A nanobody against Bridging integrator 3

The target was Bridging integrator 3 from Sauria, possibly just one domain of it. Its site consisted of two helical stretches and the loop between them.

The target sequence was: FKNPHRFSGVFPSLNMAVKRREQVLQDYKRLQSKVEKYEEKEKTGPILTKLHQAREELRPVKDDFEAKNKQLLEEMPKFYSSRTDYFKPSFESLIRAQ

The starting nanobody was: QVQLQESGGGLVQAGGSLRLSCAASGRITNNYVMGWFRQAPGTEREFVAAINLGKGKTYYADSVKGRFTISIDKAKNTVYLQMNSLKPEDTAVYYCAAIAIRLSLGGEDYWGQGTQVTVSS

Here is the predicted structure of the unmutated complex.
């Protein structure tokens, strides 16, 4: 049965989606920590300005992460579906070889 | 959901006074600092004044200290900025803001649409 290598080859787009999500997650975590740092400080004028700027920087990165995470969750059922179709022809080939 | 509505802007001669109001149409909790920012054409938005709703502590930009006074009427859910001894460099759109102390406690930052203040020399 020669198809075990095709499982690793069938999911390269899933691996890329996971990797892209992880790259954005690192930026998201860094920016979230920056916001939390300013949230811990007394809300003087300079701190309020920096907090607003940090939150505006965080917003597009958070949105990007959520979009990539949603895309990954939508792609997972398709990969399960393609696995089911993948096995059907091999059973018939095995029967003929006997 | 909170909406902030500014009023009281206009045209005034240098040395004059204006009082800005910012009415909030929703619940503003002690998780907020209320304040005023301003933006002149071609510049970044700059801090003017703020009041911490819990402790009542106020903060001012150096450029307005002694001339501007922030206050709050909690019963009316309204923040005021009394602007005295106005100078041409005070000319800007003034924005009211409610800045969440922590986003994890719920809510978000709110901004008004701004009110124009123009000080002629």
């Amino acid at each position: 049965f020669k198809n075990p290598h095709r499982f690793s080859g069938v999911f390269p787009s899933l691996n890329m989606a996971v990797k892209r999500r992880e790259q954005v997650l690192q930026d998201y975590k860094r920016l979230q920590s920056k916001v939390e740092k300013y949230e811990e400080k007394e809300k003087t004028g300079p701190i309020l300005t920096k907090l607003h700027q940090a939150r505006e920087e965080l917003r597009p990165v958070k949105d990007d992460f959520e979009a990539k995470n949603k895309q990954l969750l939508e792609e997972m059922p398709k990969f399960y579906s393609s696995r089911t179709d993948y096995f059907k022809p091999s059973f018939e080939s095995l029967i003929r070889a006997q | 959901q909170v909406q902030l509505q500014e009023s009281g802007g206009g045209l005034v001669q240098a040395g004059g006074s204006l009082r800005l109001s910012c009415a909030a149409s929703g619940r503003i909790t002690n998780n907020y600092v209320m304040g005023w920012f301003r933006q002149a054409p071609g510049t970044e938005r700059e801090f003017v004044a703020a009041i911490n709703l819990g402790k009542g502590k106020t903060y001012y930009a150096d450029s307005v200290k002694g001339r501007f006074t922030i206050s709050i009427d909690k019963a009316k859910n309204t923040v005021y900025l009394q602007m005295n001894s106005l100078k041409p460099e005070d000319t800007a759109v003034y924005y009211c803001a409610a800045i969440a102390i922590r986003l994890s406690l719920g809510g978000e930052d709110y901004w008004g649409q701004g009110t124009q203040v123009t000080v002629s020399s």

Numbering runs sequentially along each chain, without an antibody scheme. The site offered acidic Glu39, Glu40 and Glu42, then hydrophobic Leu48, and farther along His52 and Arg55. The nanobody's CDR2 met the target's loop while its CDR3 reached across the helices. All the structures and binding outcomes here were computed, and none was measured.

The first variant combined N30D, A100P and R102K, and the starting design was predicted to remain by far the better binder. Binder Asn30 had made no steady contact, Ala100 had hydrogen-bonded through its backbone to target Arg55, and Arg102 had rested against target Glu39 and paired with Glu40. The variant had no reliable pose, so no single mutation could be blamed.

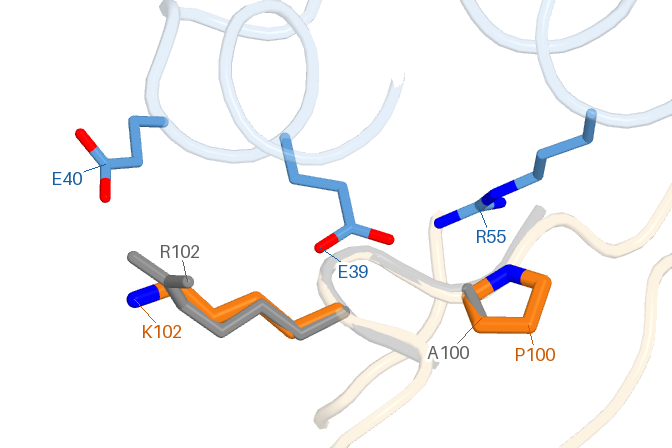
R102K and A100P are shown near target Glu39, Glu40 and Arg55, with old side chains gray, new ones orange and target residues blue. These views use one predicted model apiece and draw its polar contacts as dashes; the text counts only contacts that most of the models share.

With R102N alone, predicted binding came out far weaker than for the running best, still the starting design. No convincing complex emerged. Asparagine is short and neutral, so it probably could not replace arginine's reach and positive charge beside target Glu39 and Glu40.

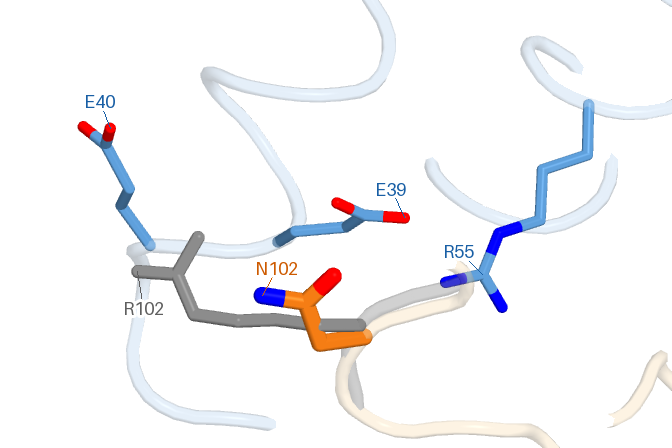
R102N is shown with target Glu39, Glu40 and Arg55.

Swapping in Y59W and D109G was expected to leave a much weaker binder. Binder Tyr59 had lain along the target's loop and hydrogen-bonded to Glu42, while Asp109 had formed a salt bridge with target Arg55. Tryptophan added bulk and glycine removed a charge, and either might explain why the variant found no dependable position.

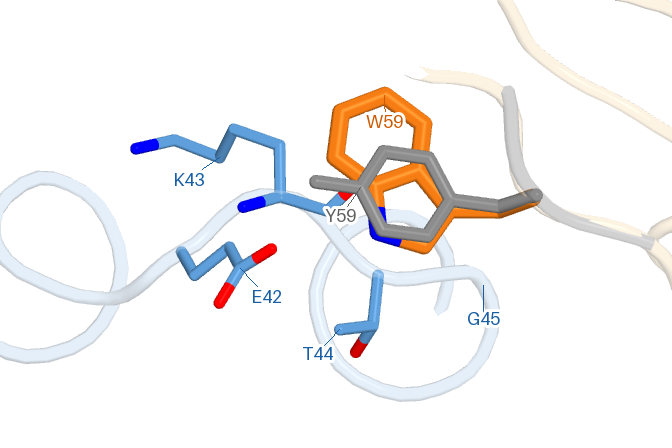
Y59W is laid onto the earlier design's pose, beside target Glu42 through Gly45.

The pair I99K and A100N was likely a large setback. Binder Ile99 had touched target Leu48, and Ala100 had held target Arg55 through its backbone. The new pose was uncertain. A charged lysine would plausibly suit leucine poorly, although its effect could not be separated from the asparagine's.

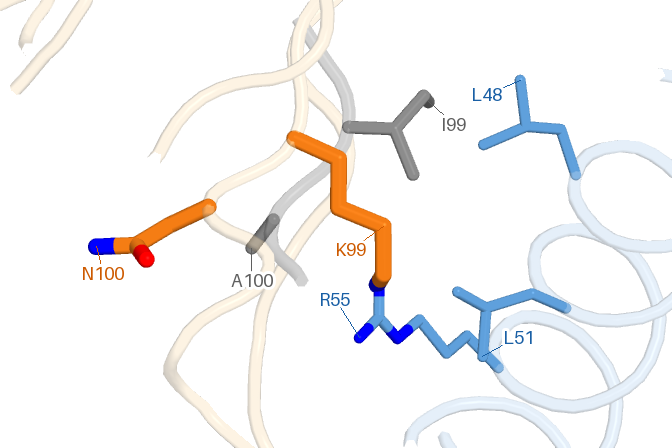
I99K and A100N are laid onto the earlier design's pose, near target Leu48, Leu51 and Arg55.

The variant with Y59D and R102K bound better, according to the prediction. Binder Asp59 gave up tyrosine's contacts along the loop and instead hydrogen-bonded to the backbone of target Gly45, a job that suits a short carboxylate. Lys102 preserved the contact with target Glu39 and the salt bridge to Glu40. Both mutations were carried forward, sharing the credit.

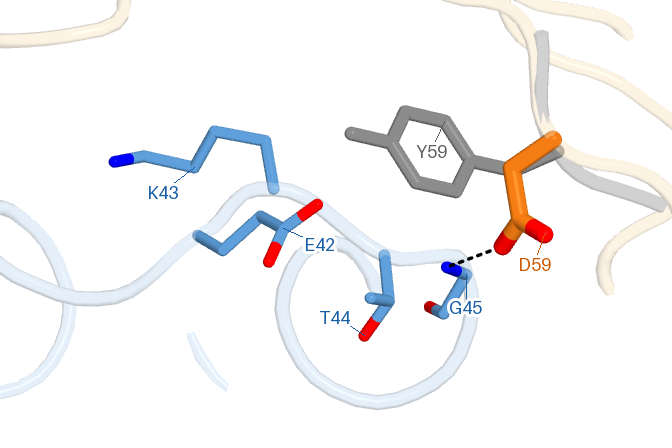
Y59D is shown with target Glu42, Lys43, Thr44 and Gly45.

Once I99F went in, the running best was outperformed in predicted binding. Isoleucine had reached only target Leu48, whereas phenylalanine lay against both Leu48 and His52, and binder Lys57 also settled against target Glu42. The broad, nonpolar ring probably covered this helix face more fully. Phe99 joined Asp59 and Lys102 in the running best.

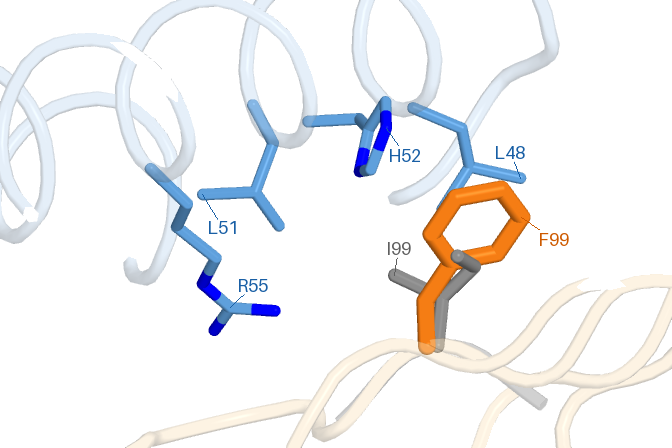
I99F is shown with target Leu48, Leu51, His52 and Arg55.

With V33F, D59Y and K102H, modelled binding came out far weaker, and no pose could be trusted. Binder Val33, in CDR1, had fitted against target Lys43 and Leu48, where phenylalanine may have been too large. The other mutations removed the aspartate bonded to target Gly45 and the lysine paired with Glu40, leaving several possible causes.

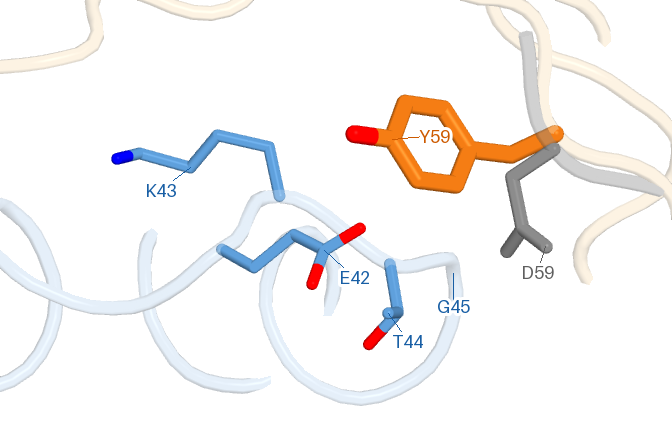
D59Y is laid onto the earlier design's pose, beside target Glu42 through Gly45.

Introducing I101V, L103M and D109L was predicted to weaken the binder greatly. In the running best, the backbones of binder Ile101 and Leu103 had bonded to target Arg55 and Glu39 respectively, and Asp109 had engaged target His52 and Arg55. Leucine could not reproduce aspartate's polar interactions, but without a reliable pose that remained only one candidate explanation.

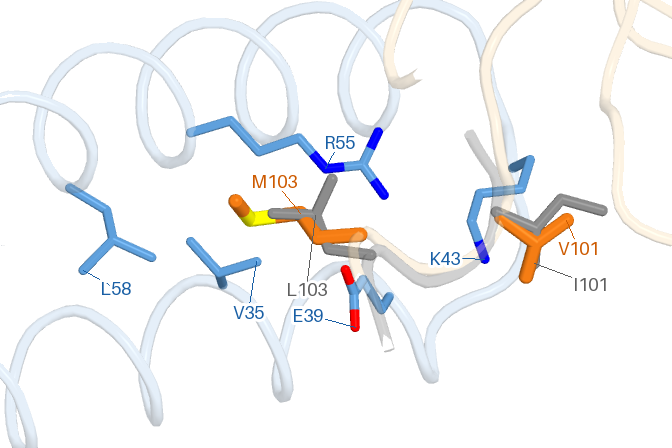
L103M and I101V are shown with target Val35, Glu39, Lys43, Arg55 and Leu58.

F99Y was likely a major step backward. The ring still met target Leu48 and His52, but binder Asp109 and Trp111 both lost their hydrogen bonds to His52. Tyrosine differs from phenylalanine only by a hydroxyl, which apparently disturbed the arrangement around that histidine. A mutation can keep its own contacts and still cost its neighbours theirs.

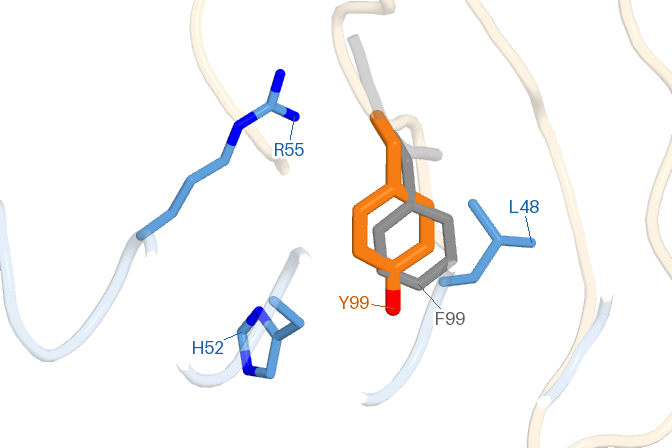
F99Y is shown with target Leu48, His52 and Arg55.

The variant carrying D59L, K102V and D109S was expected to bind far worse. It removed the charged side chains that had reached target Gly45, Glu40, His52 and Arg55, and it could not be placed with confidence. Losing polar anchors across the site was a plausible cause, though their separate contributions stayed unknown.

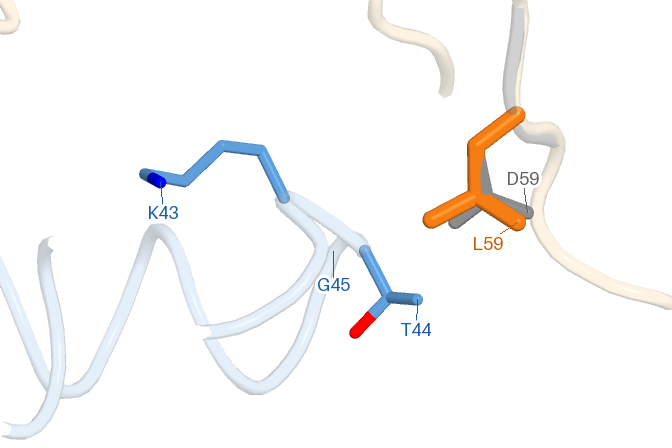
D59L is laid onto the earlier design's pose, near target Lys43, Thr44 and Gly45.

When D59I was made alone, the running best remained much the better predicted binder. Aspartate had touched target Thr44 and bonded to the Gly45 backbone. Isoleucine leaned on Lys43 and Thr44 without that bond, and packing was lost between binder Val33 and target Lys43, and between binder Lys57 and target Glu42. This suggested that the loop favored a hydrogen-bonding partner over a purely hydrophobic one.

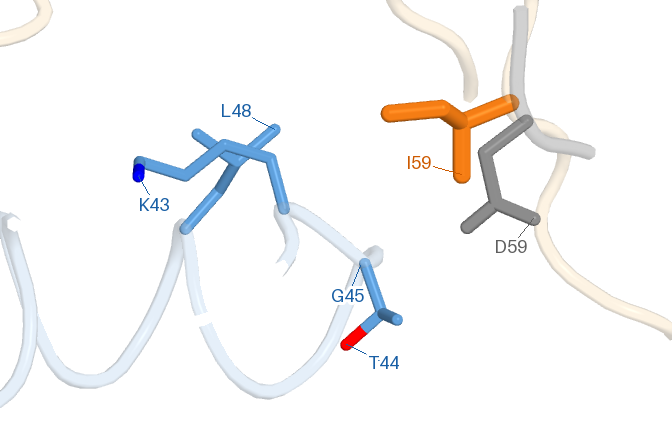
D59I is shown with target Lys43, Thr44, Gly45 and Leu48.

With D59H, A100P and K102R, computed binding came out stronger than for the running best. Binder His59 traded the bond to target Gly45 for one to Glu42, and rested against Glu42 and Thr44. Pro100 kept the backbone bond to target Arg55 and may have stiffened CDR3, while Asp109 gained packing against target His52. There were losses too: Arg102 touched target Glu39 without bridging to Glu40, Lys57 lost its salt bridge to target Glu42, and Ile101 lost its bond to target Arg55. All three mutations were carried forward, with none isolated as the cause.

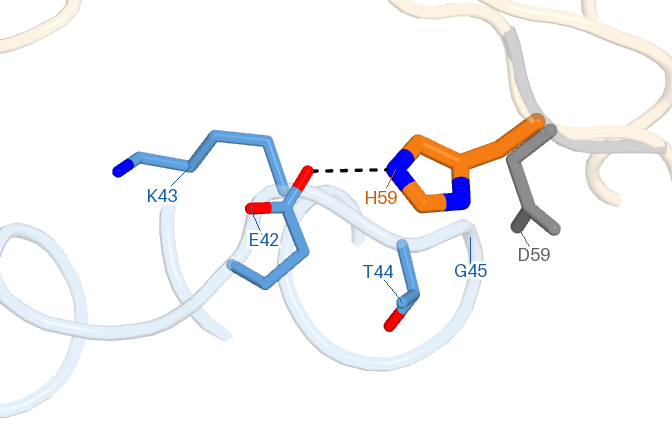
D59H is shown with target Glu42, Lys43, Thr44 and Gly45.

Swapping in P100S and I101S left a far weaker binder in the prediction. Ser100 retained the backbone bond to target Arg55, and Ser101, like the isoleucine before it, only grazed the target. However, binder Leu103 lost its hold on target Glu39 and Arg55, while Lys57 exchanged packing for a salt bridge at target Glu42. Adjacent serines may have loosened CDR3.

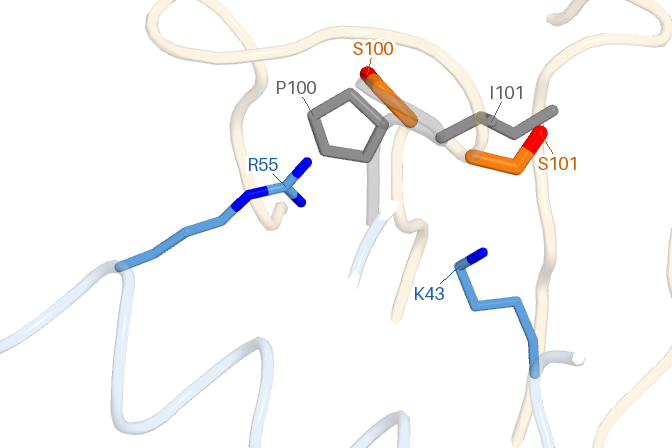
I101S and P100S are shown with target Lys43 and Arg55.

Combining P100Y with L103F was likely a severe setback. Binder Pro100 and Leu103 had made backbone bonds to target Arg55 and Glu39 respectively, with the leucine also lying against Arg55. The aromatic replacements may have been hard to accommodate, but there was no trustworthy pose to show it.

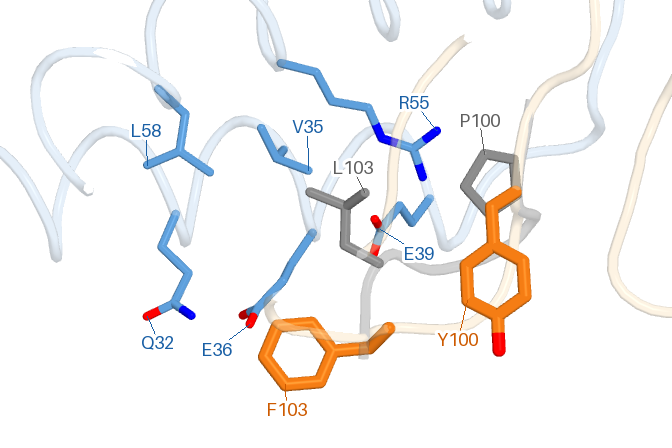
L103F and P100Y are laid onto the earlier design's pose, near target Val35, Glu39, Arg55 and Leu58.

The P100W variant was modelled as binding much worse. Its backbone still bonded to target Arg55, so the large ring added no steady contact, and binder Trp111 lost its hydrogen bond to target His52. Those changes hardly explained so large a drop, and proline's restraint on the loop may have mattered.

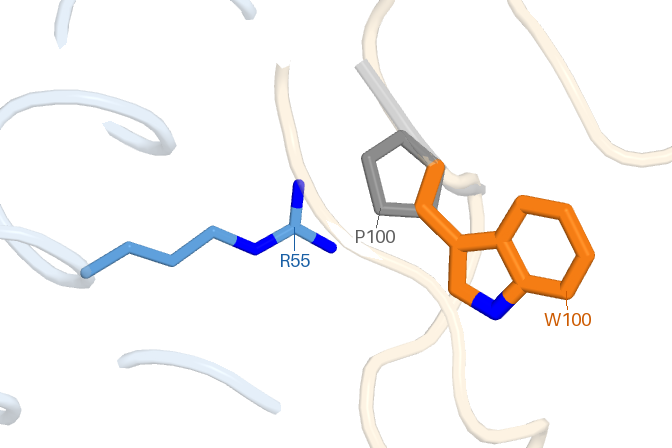
P100W is shown with target Arg55.

When T58L and H59Y went in, the running best was predicted to stay the better binder. Binder position 58 made no steady contact either way. Tyr59 kept the bond to target Glu42 and also reached Lys43, while binder Phe47 gained contact with target Leu48 and Lys57 regained its salt bridge. The contacts grew richer, so they did not explain the decline.

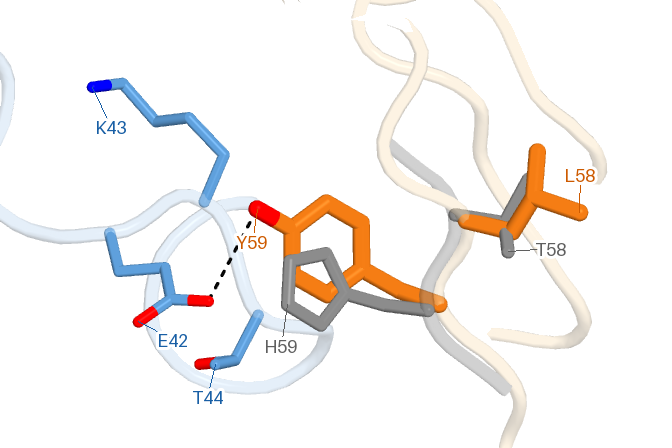
H59Y and T58L are shown with target Glu42, Lys43 and Thr44.

With P100Q and R102N, expected binding came out weaker than for the running best. Gln100 maintained the backbone bond to target Arg55, but Asn102 scarcely reached target Glu39, where arginine had rested. Nearby packing shifted: binder Phe99 gained target Leu51, Ile101 gained target Lys43, Leu103 moved from target Arg55 to Glu39, and Asp109 no longer pressed against target His52. The new contacts apparently did not make up for what was removed.

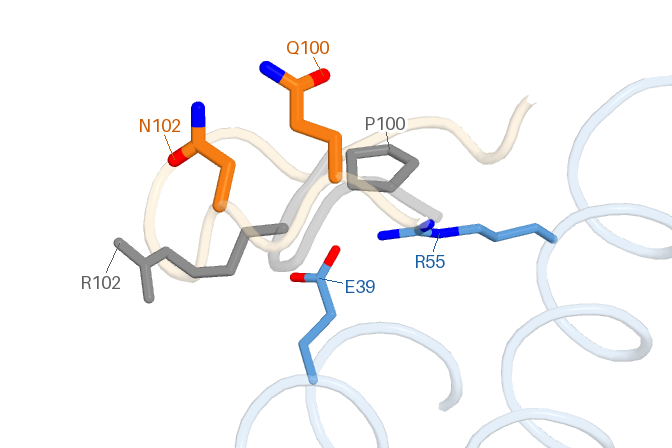
P100Q and R102N are shown with target Glu39 and Arg55.

Substituting K57M and F99L was predicted to leave a far weaker binder. Binder Lys57 had lain against target Glu42, and Phe99 had spanned target Leu48 and His52. No reliable pose was found, and the missing charge, the missing ring or both could have been responsible.

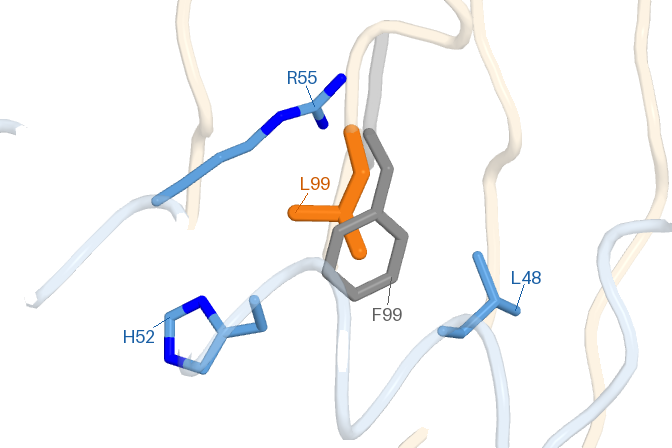
F99L is shown with target Leu48, His52 and Arg55.

The best design overall therefore carried Y59H, I99F and A100P, with position 102 back at its original arginine. It was predicted to bind far better than the starting nanobody, with moderate confidence in the modelled interface.

Its sequence was: QVQLQESGGGLVQAGGSLRLSCAASGRITNNYVMGWFRQAPGTEREFVAAINLGKGKTHYADSVKGRFTISIDKAKNTVYLQMNSLKPEDTAVYYCAAFPIRLSLGGEDYWGQGTQVTVSS

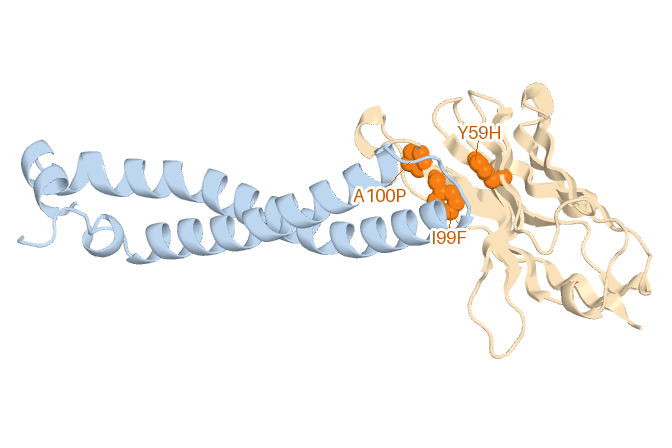
The whole final complex is shown with the target pale blue, the binder pale orange and the side chains that differ from the start as orange spheres.

So what did this target want from a binder? Against its Leu48 and His52, the predictions favored phenylalanine at binder position 99, the only mutation shown to help on its own. At its loop, they favored a hydrogen-bonding side chain at position 59, with aspartate and then histidine appearing in improved combinations. Beside its Glu39 and Glu40, they favored a long, positive arginine or lysine at 102. The preferred CDR3 also had Pro100 and Leu103 making backbone bonds to target Arg55 and Glu39, and Asp109 engaging target Arg55 and His52. Binder Val33, Phe47, Lys57 and Trp111 completed the interface.

The predictions argued against tyrosine at 99, isoleucine at 59, tryptophan at 100 and asparagine at 102, each of which fared badly alone. Replacing Asp109 or Leu103 also looked costly, though that was only tried alongside other mutations. Above all, they favored keeping the hydrogen bonds around target His52, and extra contacts alone did not guarantee a better predicted binder.